Shaping a minibinder for a dehydrogenase-like domain

How can a small protein grip a surface where oily side chains lie among charged and polar ones? It has to cover the hydrophobic patches while leaving the polar groups with partners or with water. That is the problem posed by this site on a 3-hydroxyisobutyrate dehydrogenase-like NAD-binding domain-containing protein from Microbacteriaceae.

The target sequence: MKLAVNLYLNSMLAALAEAVHFADGGGLDLEAFRHAIDSGQLASDLTRVKIPKLIGRDFAVQAATSDAYTSTRLIADEARAVGVATPMLDLSSELYRESLALANDREDMVAVIEAIEARTRSASEVTAVR

The starting binder, 68 residues with three helices: PPYTEEEFGEKFGFRVMPANLDPDDPRLARYQELIGQARDAFRAGDDARGEELSDQSVDVIKEIRAAN

Folding the sequences together gives this model.
């Protein structure tokens, strides 16, 4: 039960960070994004805590990036043992590993947005060189 | 008000370690050492070593959880 709930939490936070990055990259007002989530059916106690941290770039630890990464690895091992595919978890695990490699290990899991931003910079560099 | 790491773990149930783990448990120190070494390997571009150290860190977590 706990591993399944944490699968969702880990994947959800990676997706939330991606959504904030997408809104920012498209030139949208991030406070308007926060309001759209907070006023709708997707709001939760978790989004109300984490969206302000993403927008404000407040990476003070609440759930360490190292623990998020290890959690995804523990869950992936269980999924392999029972023969269940976890494509969203697997992608989230890659992002948390990339964030860990940016030395975010003792910053909050929302710092995973920096791994996503790094992917955008790499894509832009390839396009610019062409 | 901002949640501390402990408060967040309690509120949302996000913990790698059991809540009742002795903070002086040597396996906790071993986990922290292994994941730090994995971080350093990934930062150096040695992905194979980083993955190996990550696997070892997960094995320590499994030992802690099994003892609980």
């Amino acid at each position: 039960m706990k591993l399944a709930v944490n699968l969702y939490l880990n994947s959800m936070l990676a997706a939330l960070a991606e959504a904030v990055h997408f809104a920012d990259g498209g030139g949208l007002d991030l406070e308007a994004f926060r309001h759209a989530i907070d006023s709708g059916q997707l709001a939760s106690d978790l989004t109300r805590v984490k969206i302000p941290k993403l927008i404000g770039r407040d990476f003070a630890v609440q759930a360490a990036t190292s623990d998020a990464y290890t959690s995804t690895r523990l869950i992936a091992d269980e999924a392999r043992a029972v023969g269940v595919a976890t494509p969203m978890l697997d992608l989230s695990s890659e992002l948390y590993r990339e964030s860990l490699a940016l030395a975010n290990d003792r910053e909050d899991m929302v710092a995973v947005i920096e791994a996503i931003e790094a992917r955008t910079r790499s894509a832009s560099e390839v396009t610019a060189v062409r | 008000p901002p949640y501390t790491e402990e408060e967040f773990g309690e509120k949302f149930g996000f913990r790698v370690m059991p809540a009742n783990l002795d903070p002086d448990d040597p396996r906790l120190a071993r986990y922290q050492e292994l994941i730090g070494q994995a971080r350093d390997a990934f930062r150096a571009g040695d992905d194979a070593r980083g993955e190996e150290l990550s696997d070892q860190s997960v094995d320590v977590i499994k030992e802690i959880r099994a003892a609980n």

All structures and outcomes here come from computer prediction, not measurement. Each step makes one mutation in the baseline, the best binder so far.

Should asparagine in place of Glu5 be considered a downgrade from the baseline? Yes, a predicted downgrade. In the binder's first helix, Glu5 lies against the target's Gln62 and forms a salt bridge with its Arg106, despite the like charge of Asp67 nearby. Asparagine touches the target's Val61 and Gln62 and hydrogen bonds to its Ala63 backbone, which apparently does not repay the lost bridge. Glu5 stays.

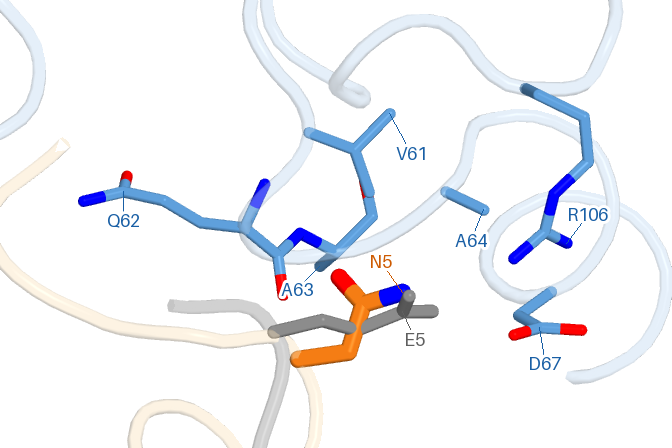
Asparagine (orange) in place of Glu5 (gray), with the target's Gln62, Ala63, Asp67 and Arg106 among the residues in blue. These views use one predicted model apiece and draw its polar contacts as dashes; the text counts only contacts that most of the models share.

Where does serine in place of Pro1 land relative to the baseline? Above it, in the prediction. This N-terminal proline has no steady target contact, while serine grazes the target's Val49 and Gln62, and the binder's Val16 gains contact with the target's Ser71. A more flexible, polar terminus may settle more easily, though such light contacts explain little. Ser1 joins the baseline.

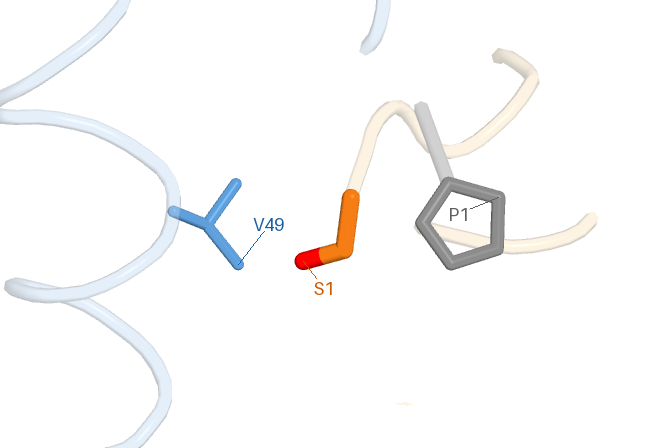
Serine in place of Pro1, beside the target's Val49.

How does tyrosine in place of Val16 affect the binder? It probably matches the baseline. In the loop after the first helix, valine rests on the target's Asp67 and Ser71. Tyrosine also reaches Thr70 and hydrogen bonds to Asp67, but the binder's Tyr31 loses its own bond to that aspartate, and its Arg43 loses one to the target's Ala101 backbone. Gains and losses seem to cancel, and Val16 stays.

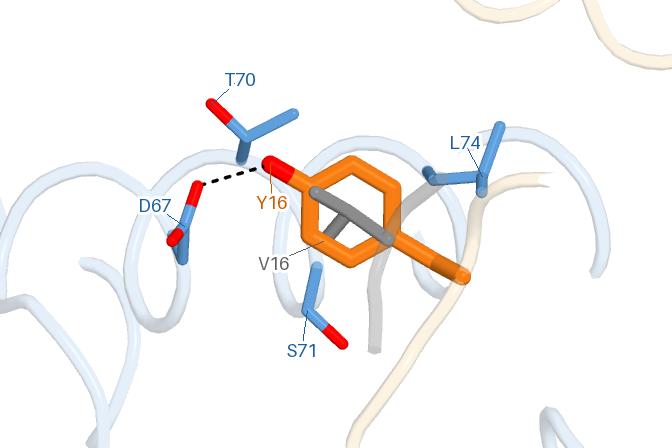
Tyrosine in place of Val16, with the target's Asp67, Thr70 and Ser71.

Is alanine in place of Arg65 a downgrade? Yes, according to the model. Late in the third helix, arginine lies against the target's Leu74, a reminder that a long charged side chain also offers a hydrocarbon stem. Alanine makes no steady contact. The binder's Ile61 picks up Leu74, but its Ser54 loses a hydrogen bond to the target's Tyr69. Arginine's reach probably matters, and it is kept.

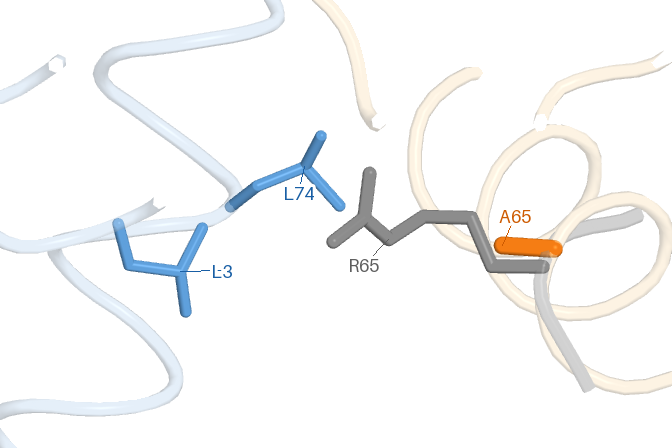
Alanine in place of Arg65, near the target's Leu3 and Leu74.

Where does tyrosine in place of Phe14 land? Above the baseline, by computation. This loop phenylalanine sits among the target's Leu9, Ala63, Asp67, Ala68 and Ser71. Tyrosine keeps Leu9 and Ala63, trades the others for Asn6 and Asn10, and hydrogen bonds to Asn10. The likely benefit is a ring that covers nonpolar surface while its hydroxyl finds a polar partner. Tyr14 is carried forward with Ser1.

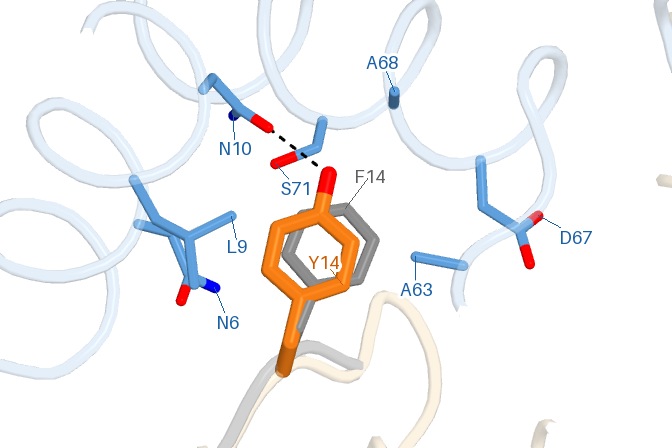
Tyrosine in place of Phe14, with the target's Asn6, Leu9, Asn10 and Ala63.

What does lysine in place of Asp47 do to the binder? It probably underperforms the baseline. At the start of the third helix, aspartate only brushes the target's Arg97, and lysine has no steady contact, while packing shifts elsewhere. Reversing the charge near an arginine may be unfavorable, as may removing an acid from a helix's N-terminal end, but the contacts do not settle the cause. Asp47 remains.

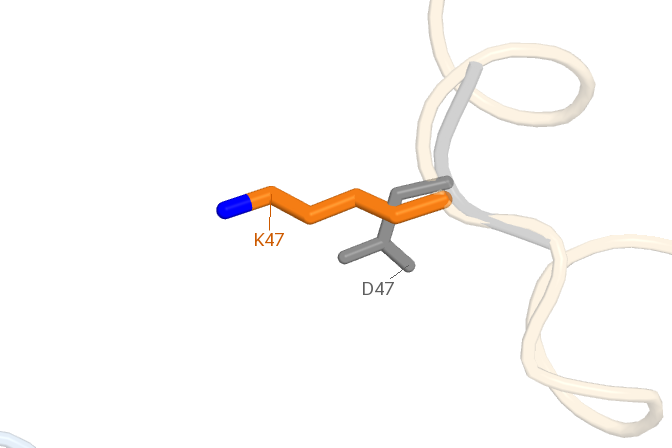
Lysine in place of Asp47, with the old binder laid onto the new pose and no target residue near enough to draw.

Should aspartate in place of Glu51 count as a downgrade? No, the prediction is essentially a lateral move. From the third helix, either acid forms a salt bridge with the target's Arg73. The arginine's flexibility may accommodate the shorter partner. With no clear gain, Glu51 stays.

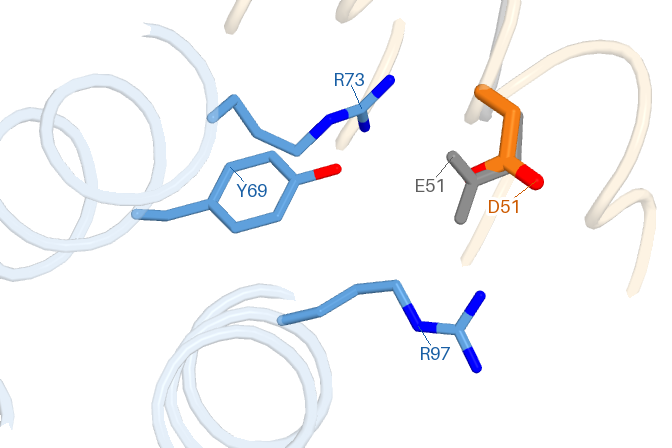
Aspartate in place of Glu51, with the target's Tyr69, Arg73 and Arg97.

Where does asparagine in place of Glu5 land now that the baseline carries Ser1 and Tyr14? Far below it, the model predicts. The salt bridge to the target's Arg106 goes again, and this time asparagine merely skims Gln62, with no backbone hydrogen bond in exchange. The binder's Phe12 also leaves the target's Val49. The lack of compensation may explain the larger drop. Glu5 is retained.

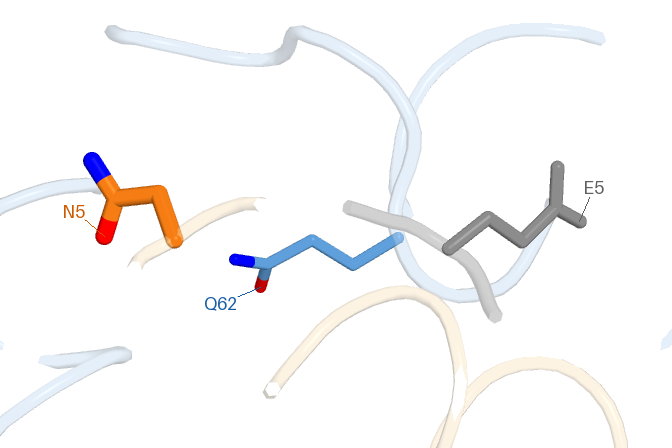
Asparagine in place of Glu5 near the target's Gln62, with the old binder laid onto the new pose.

How does the binder fare with leucine in place of Phe42? It is expected to underperform the baseline. From the second helix, the phenylalanine ring spans the target's Arg97, Leu100 and Ala101. Leucine keeps Arg97 and Ala101 but loses Leu100. Although both side chains are hydrophobic, this patch seems to suit the broader one, and Phe42 stays.

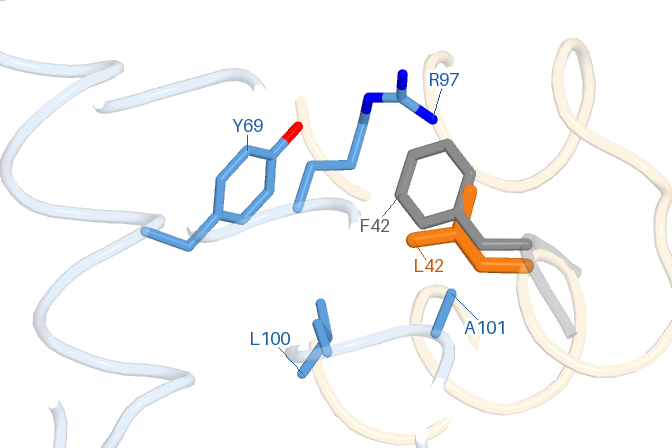
Leucine in place of Phe42, facing the target's Arg97, Leu100 and Ala101.

Is leucine in place of Val58 a downgrade from the baseline? Yes, a computed downgrade. Valine in the third helix fits against the target's Thr70, Arg73 and Leu74, and leucine loses Thr70. The binder's Glu51 also gives up its salt bridge to Arg73, although its Ser54 now bonds to that arginine and its Asp47 pairs with the target's Arg97. The extra bulk probably disturbs a close fit. Val58 is kept.

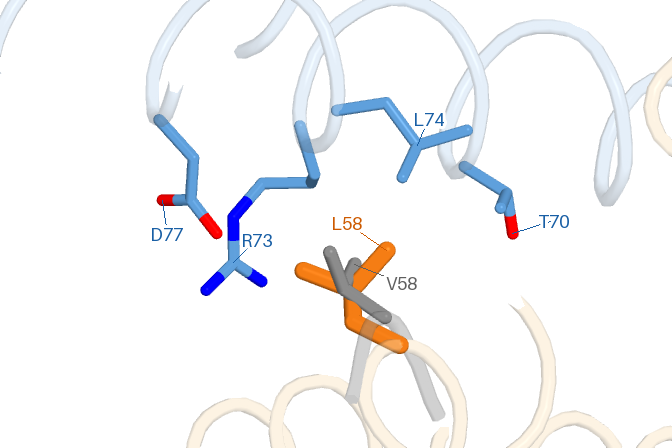
Leucine in place of Val58, with the target's Thr70, Arg73 and Leu74.

Where does histidine in place of Lys62 fall? Below the baseline, as modelled. This third-helix lysine lies along the target's Leu74 and forms a salt bridge with its Asp77. Histidine, shorter and usually neutral, offers only a hydrogen bond to Asp77. Losing both the packing and the charge pair is the likely cost, and Lys62 remains.

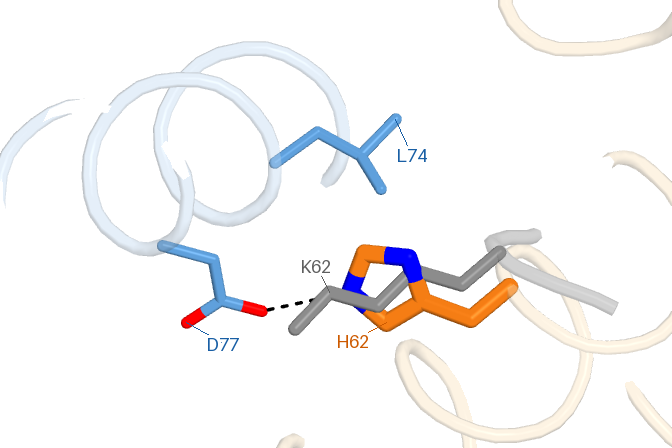
Histidine in place of Lys62, beside the target's Leu74 and Asp77.

What is the effect of leucine in place of Ser57? It probably matches the baseline. Serine, in the third helix, just grazes the target's Thr70, and leucine only grazes Thr70 and Tyr69, while other contacts come and go. The added hydrophobic surface seems to find little to bury itself against. Ser57 stays.

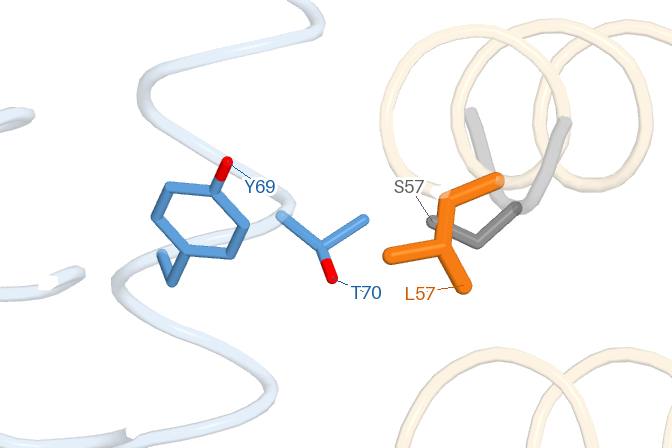
Leucine in place of Ser57, near the target's Tyr69 and Thr70.

Should tryptophan in place of Tyr3 be called a downgrade? Yes, in the prediction. In the N-terminal loop, tyrosine rests on the target's Val49 while its backbone hydrogen bonds to Gln62. Tryptophan preserves both and adds contact with Asp45 and Gln62, but the binder's Phe12 loses the target's Asp45 and Val49. The bigger ring appears to gain at its neighbor's expense. Tyr3 is retained.

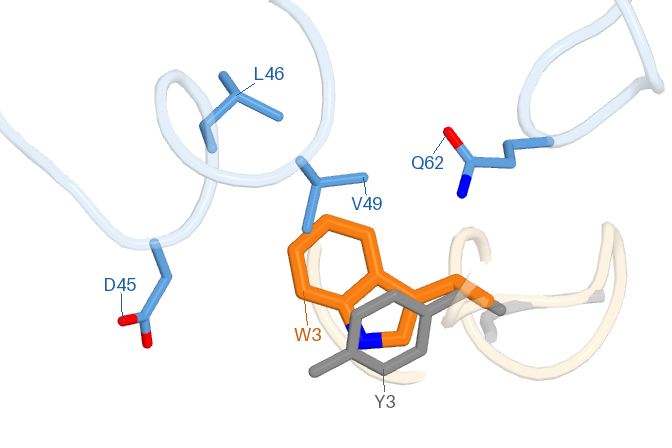
Tryptophan in place of Tyr3, with the target's Asp45, Leu46, Val49 and Gln62.

Where does histidine in place of Glu5 land relative to the baseline? The model puts it below. Histidine lies against the target's Gln62 and hydrogen bonds to its backbone, but makes no salt bridge with Arg106. As with asparagine, a neutral hydrogen bond seems a poor exchange for the charge pair. Glu5 stays.

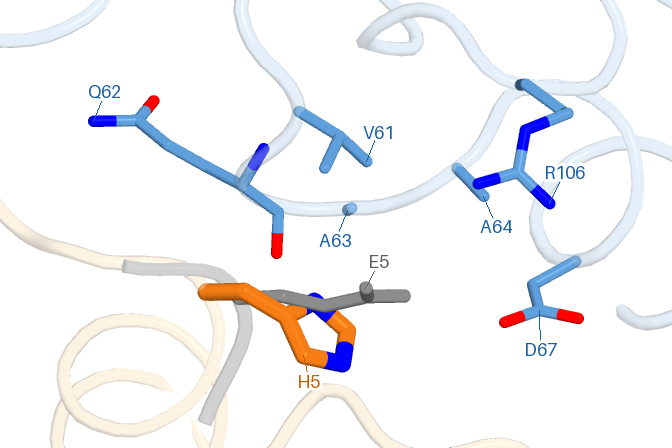
Histidine in place of Glu5, with the target's Gln62, Asp67 and Arg106.

How does tryptophan in place of Glu5 affect the binder? It is predicted to underperform the baseline by a wide margin. The ring covers the target's Gln62 and Ala63, and the bridge to Arg106 is gone. Although the binder's Arg15 and Val16 gain contacts, its Tyr3 and Tyr14 lose their hydrogen bonds to the target's Gln62 and Asn10. Bulk probably compounds the missing charge by displacing these anchors. The baseline keeps Glu5.

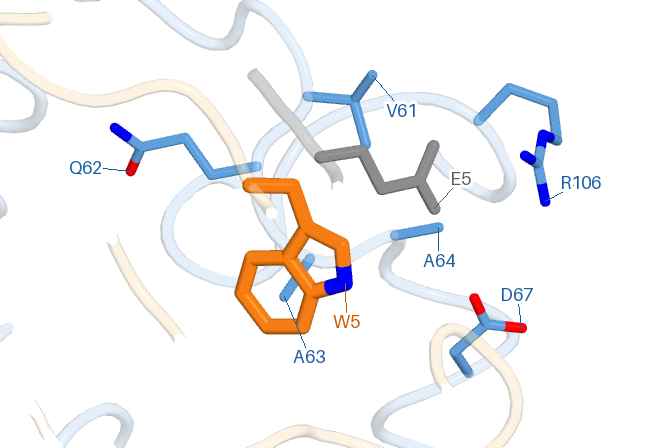
Tryptophan in place of Glu5, with the target's Gln62, Ala63 and Arg106.

Does glycine in place of Tyr3 amount to a downgrade? Yes, a modelled downgrade. Glycine gives up the packing on the target's Val49 and only skims Val61 and Gln62. The binder's Pro2 takes over the backbone bond to Gln62, while its Ser1 loses the hold it has by now on the target's Lys53 and Gln62. Taken with tryptophan, this suggests that a medium-sized ring steadies the terminus without crowding. Tyr3 remains.

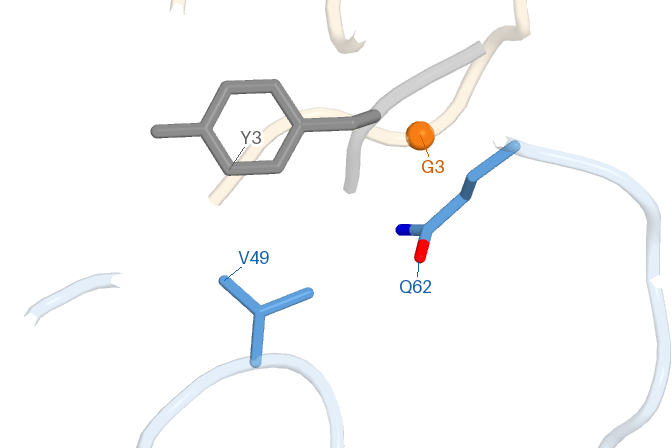
Glycine in place of Tyr3, near the target's Val49 and Gln62.

Where does leucine in place of Tyr14 land? Below the baseline, by prediction. Leucine keeps the target's Asn6 and Leu9 and adds Ala68 and Met109, but loses Ala63 and the hydrogen bond to Asn10. Neither leucine nor phenylalanine can make that bond, and both trail tyrosine, which supports a role for the hydroxyl. Tyr14 stays.

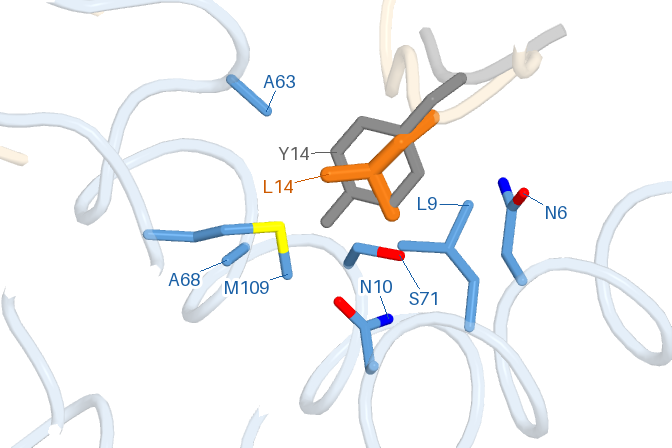
Leucine in place of Tyr14, with the target's Asn6, Leu9, Asn10 and Met109.

How does the binder respond to phenylalanine in place of Asp55? It is expected to underperform the baseline badly. The third-helix aspartate forms a salt bridge with the target's Arg73, which phenylalanine hardly reaches. The binder's Ile35 and Phe42 also lose the target's Thr70 and Leu100. Removing the charge pair probably loosens the neighboring helix too. Asp55 is kept.

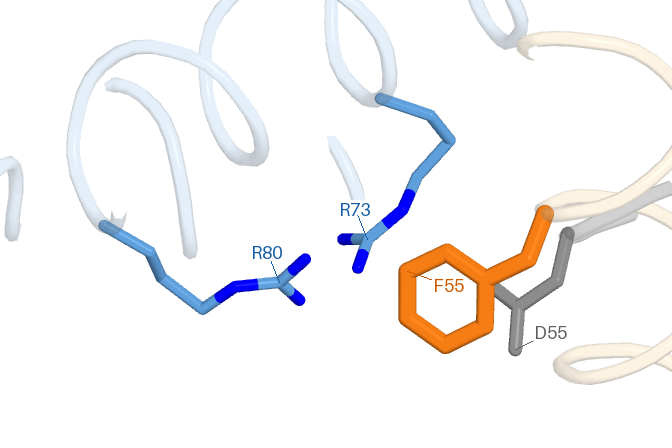
Phenylalanine in place of Asp55, with the target's Arg73 and Arg80.

The best design overall carries serine in place of Pro1 and tyrosine in place of Phe14. It is predicted to improve on the start, and its interface is modelled with confidence.

Its sequence: SPYTEEEFGEKFGYRVMPANLDPDDPRLARYQELIGQARDAFRAGDDARGEELSDQSVDVIKEIRAAN

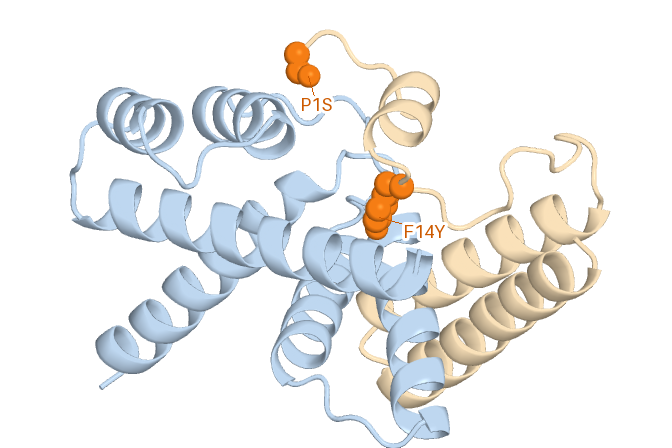
The final complex, with the target in pale blue, the binder in pale orange and the changed side chains as orange spheres.

What does this target want from a binder? The predictions favor paired charges: acids at binder positions 5 and 55 for the target's Arg106 and Arg73, and lysine at 62 for its Asp77. At position 51, either acid serves.

They also favor side chains sized to their patches: tyrosine at 3 over the target's Val49, phenylalanine at 42 across its Leu100, and compact valine at 58 and long arginine at 65 against its Leu74. Position 14 does best with tyrosine, whose hydroxyl reaches the target's Asn10, and serine is preferred to proline at the terminus. The binder's Phe8, Lys11, Phe12, Tyr31, Ile35, Arg39, Arg43 and Ser54 also contribute modelled contacts, though none is tested by mutation.

The predictions argue against trading a salt bridge for a neutral hydrogen bond or an aromatic ring, reversing the charge at 47, and adding bulk that displaces a neighbor. Larger side chains at 16 and 57 bring no predicted gain, so a new contact should be weighed against whatever the rest of the binder gives up.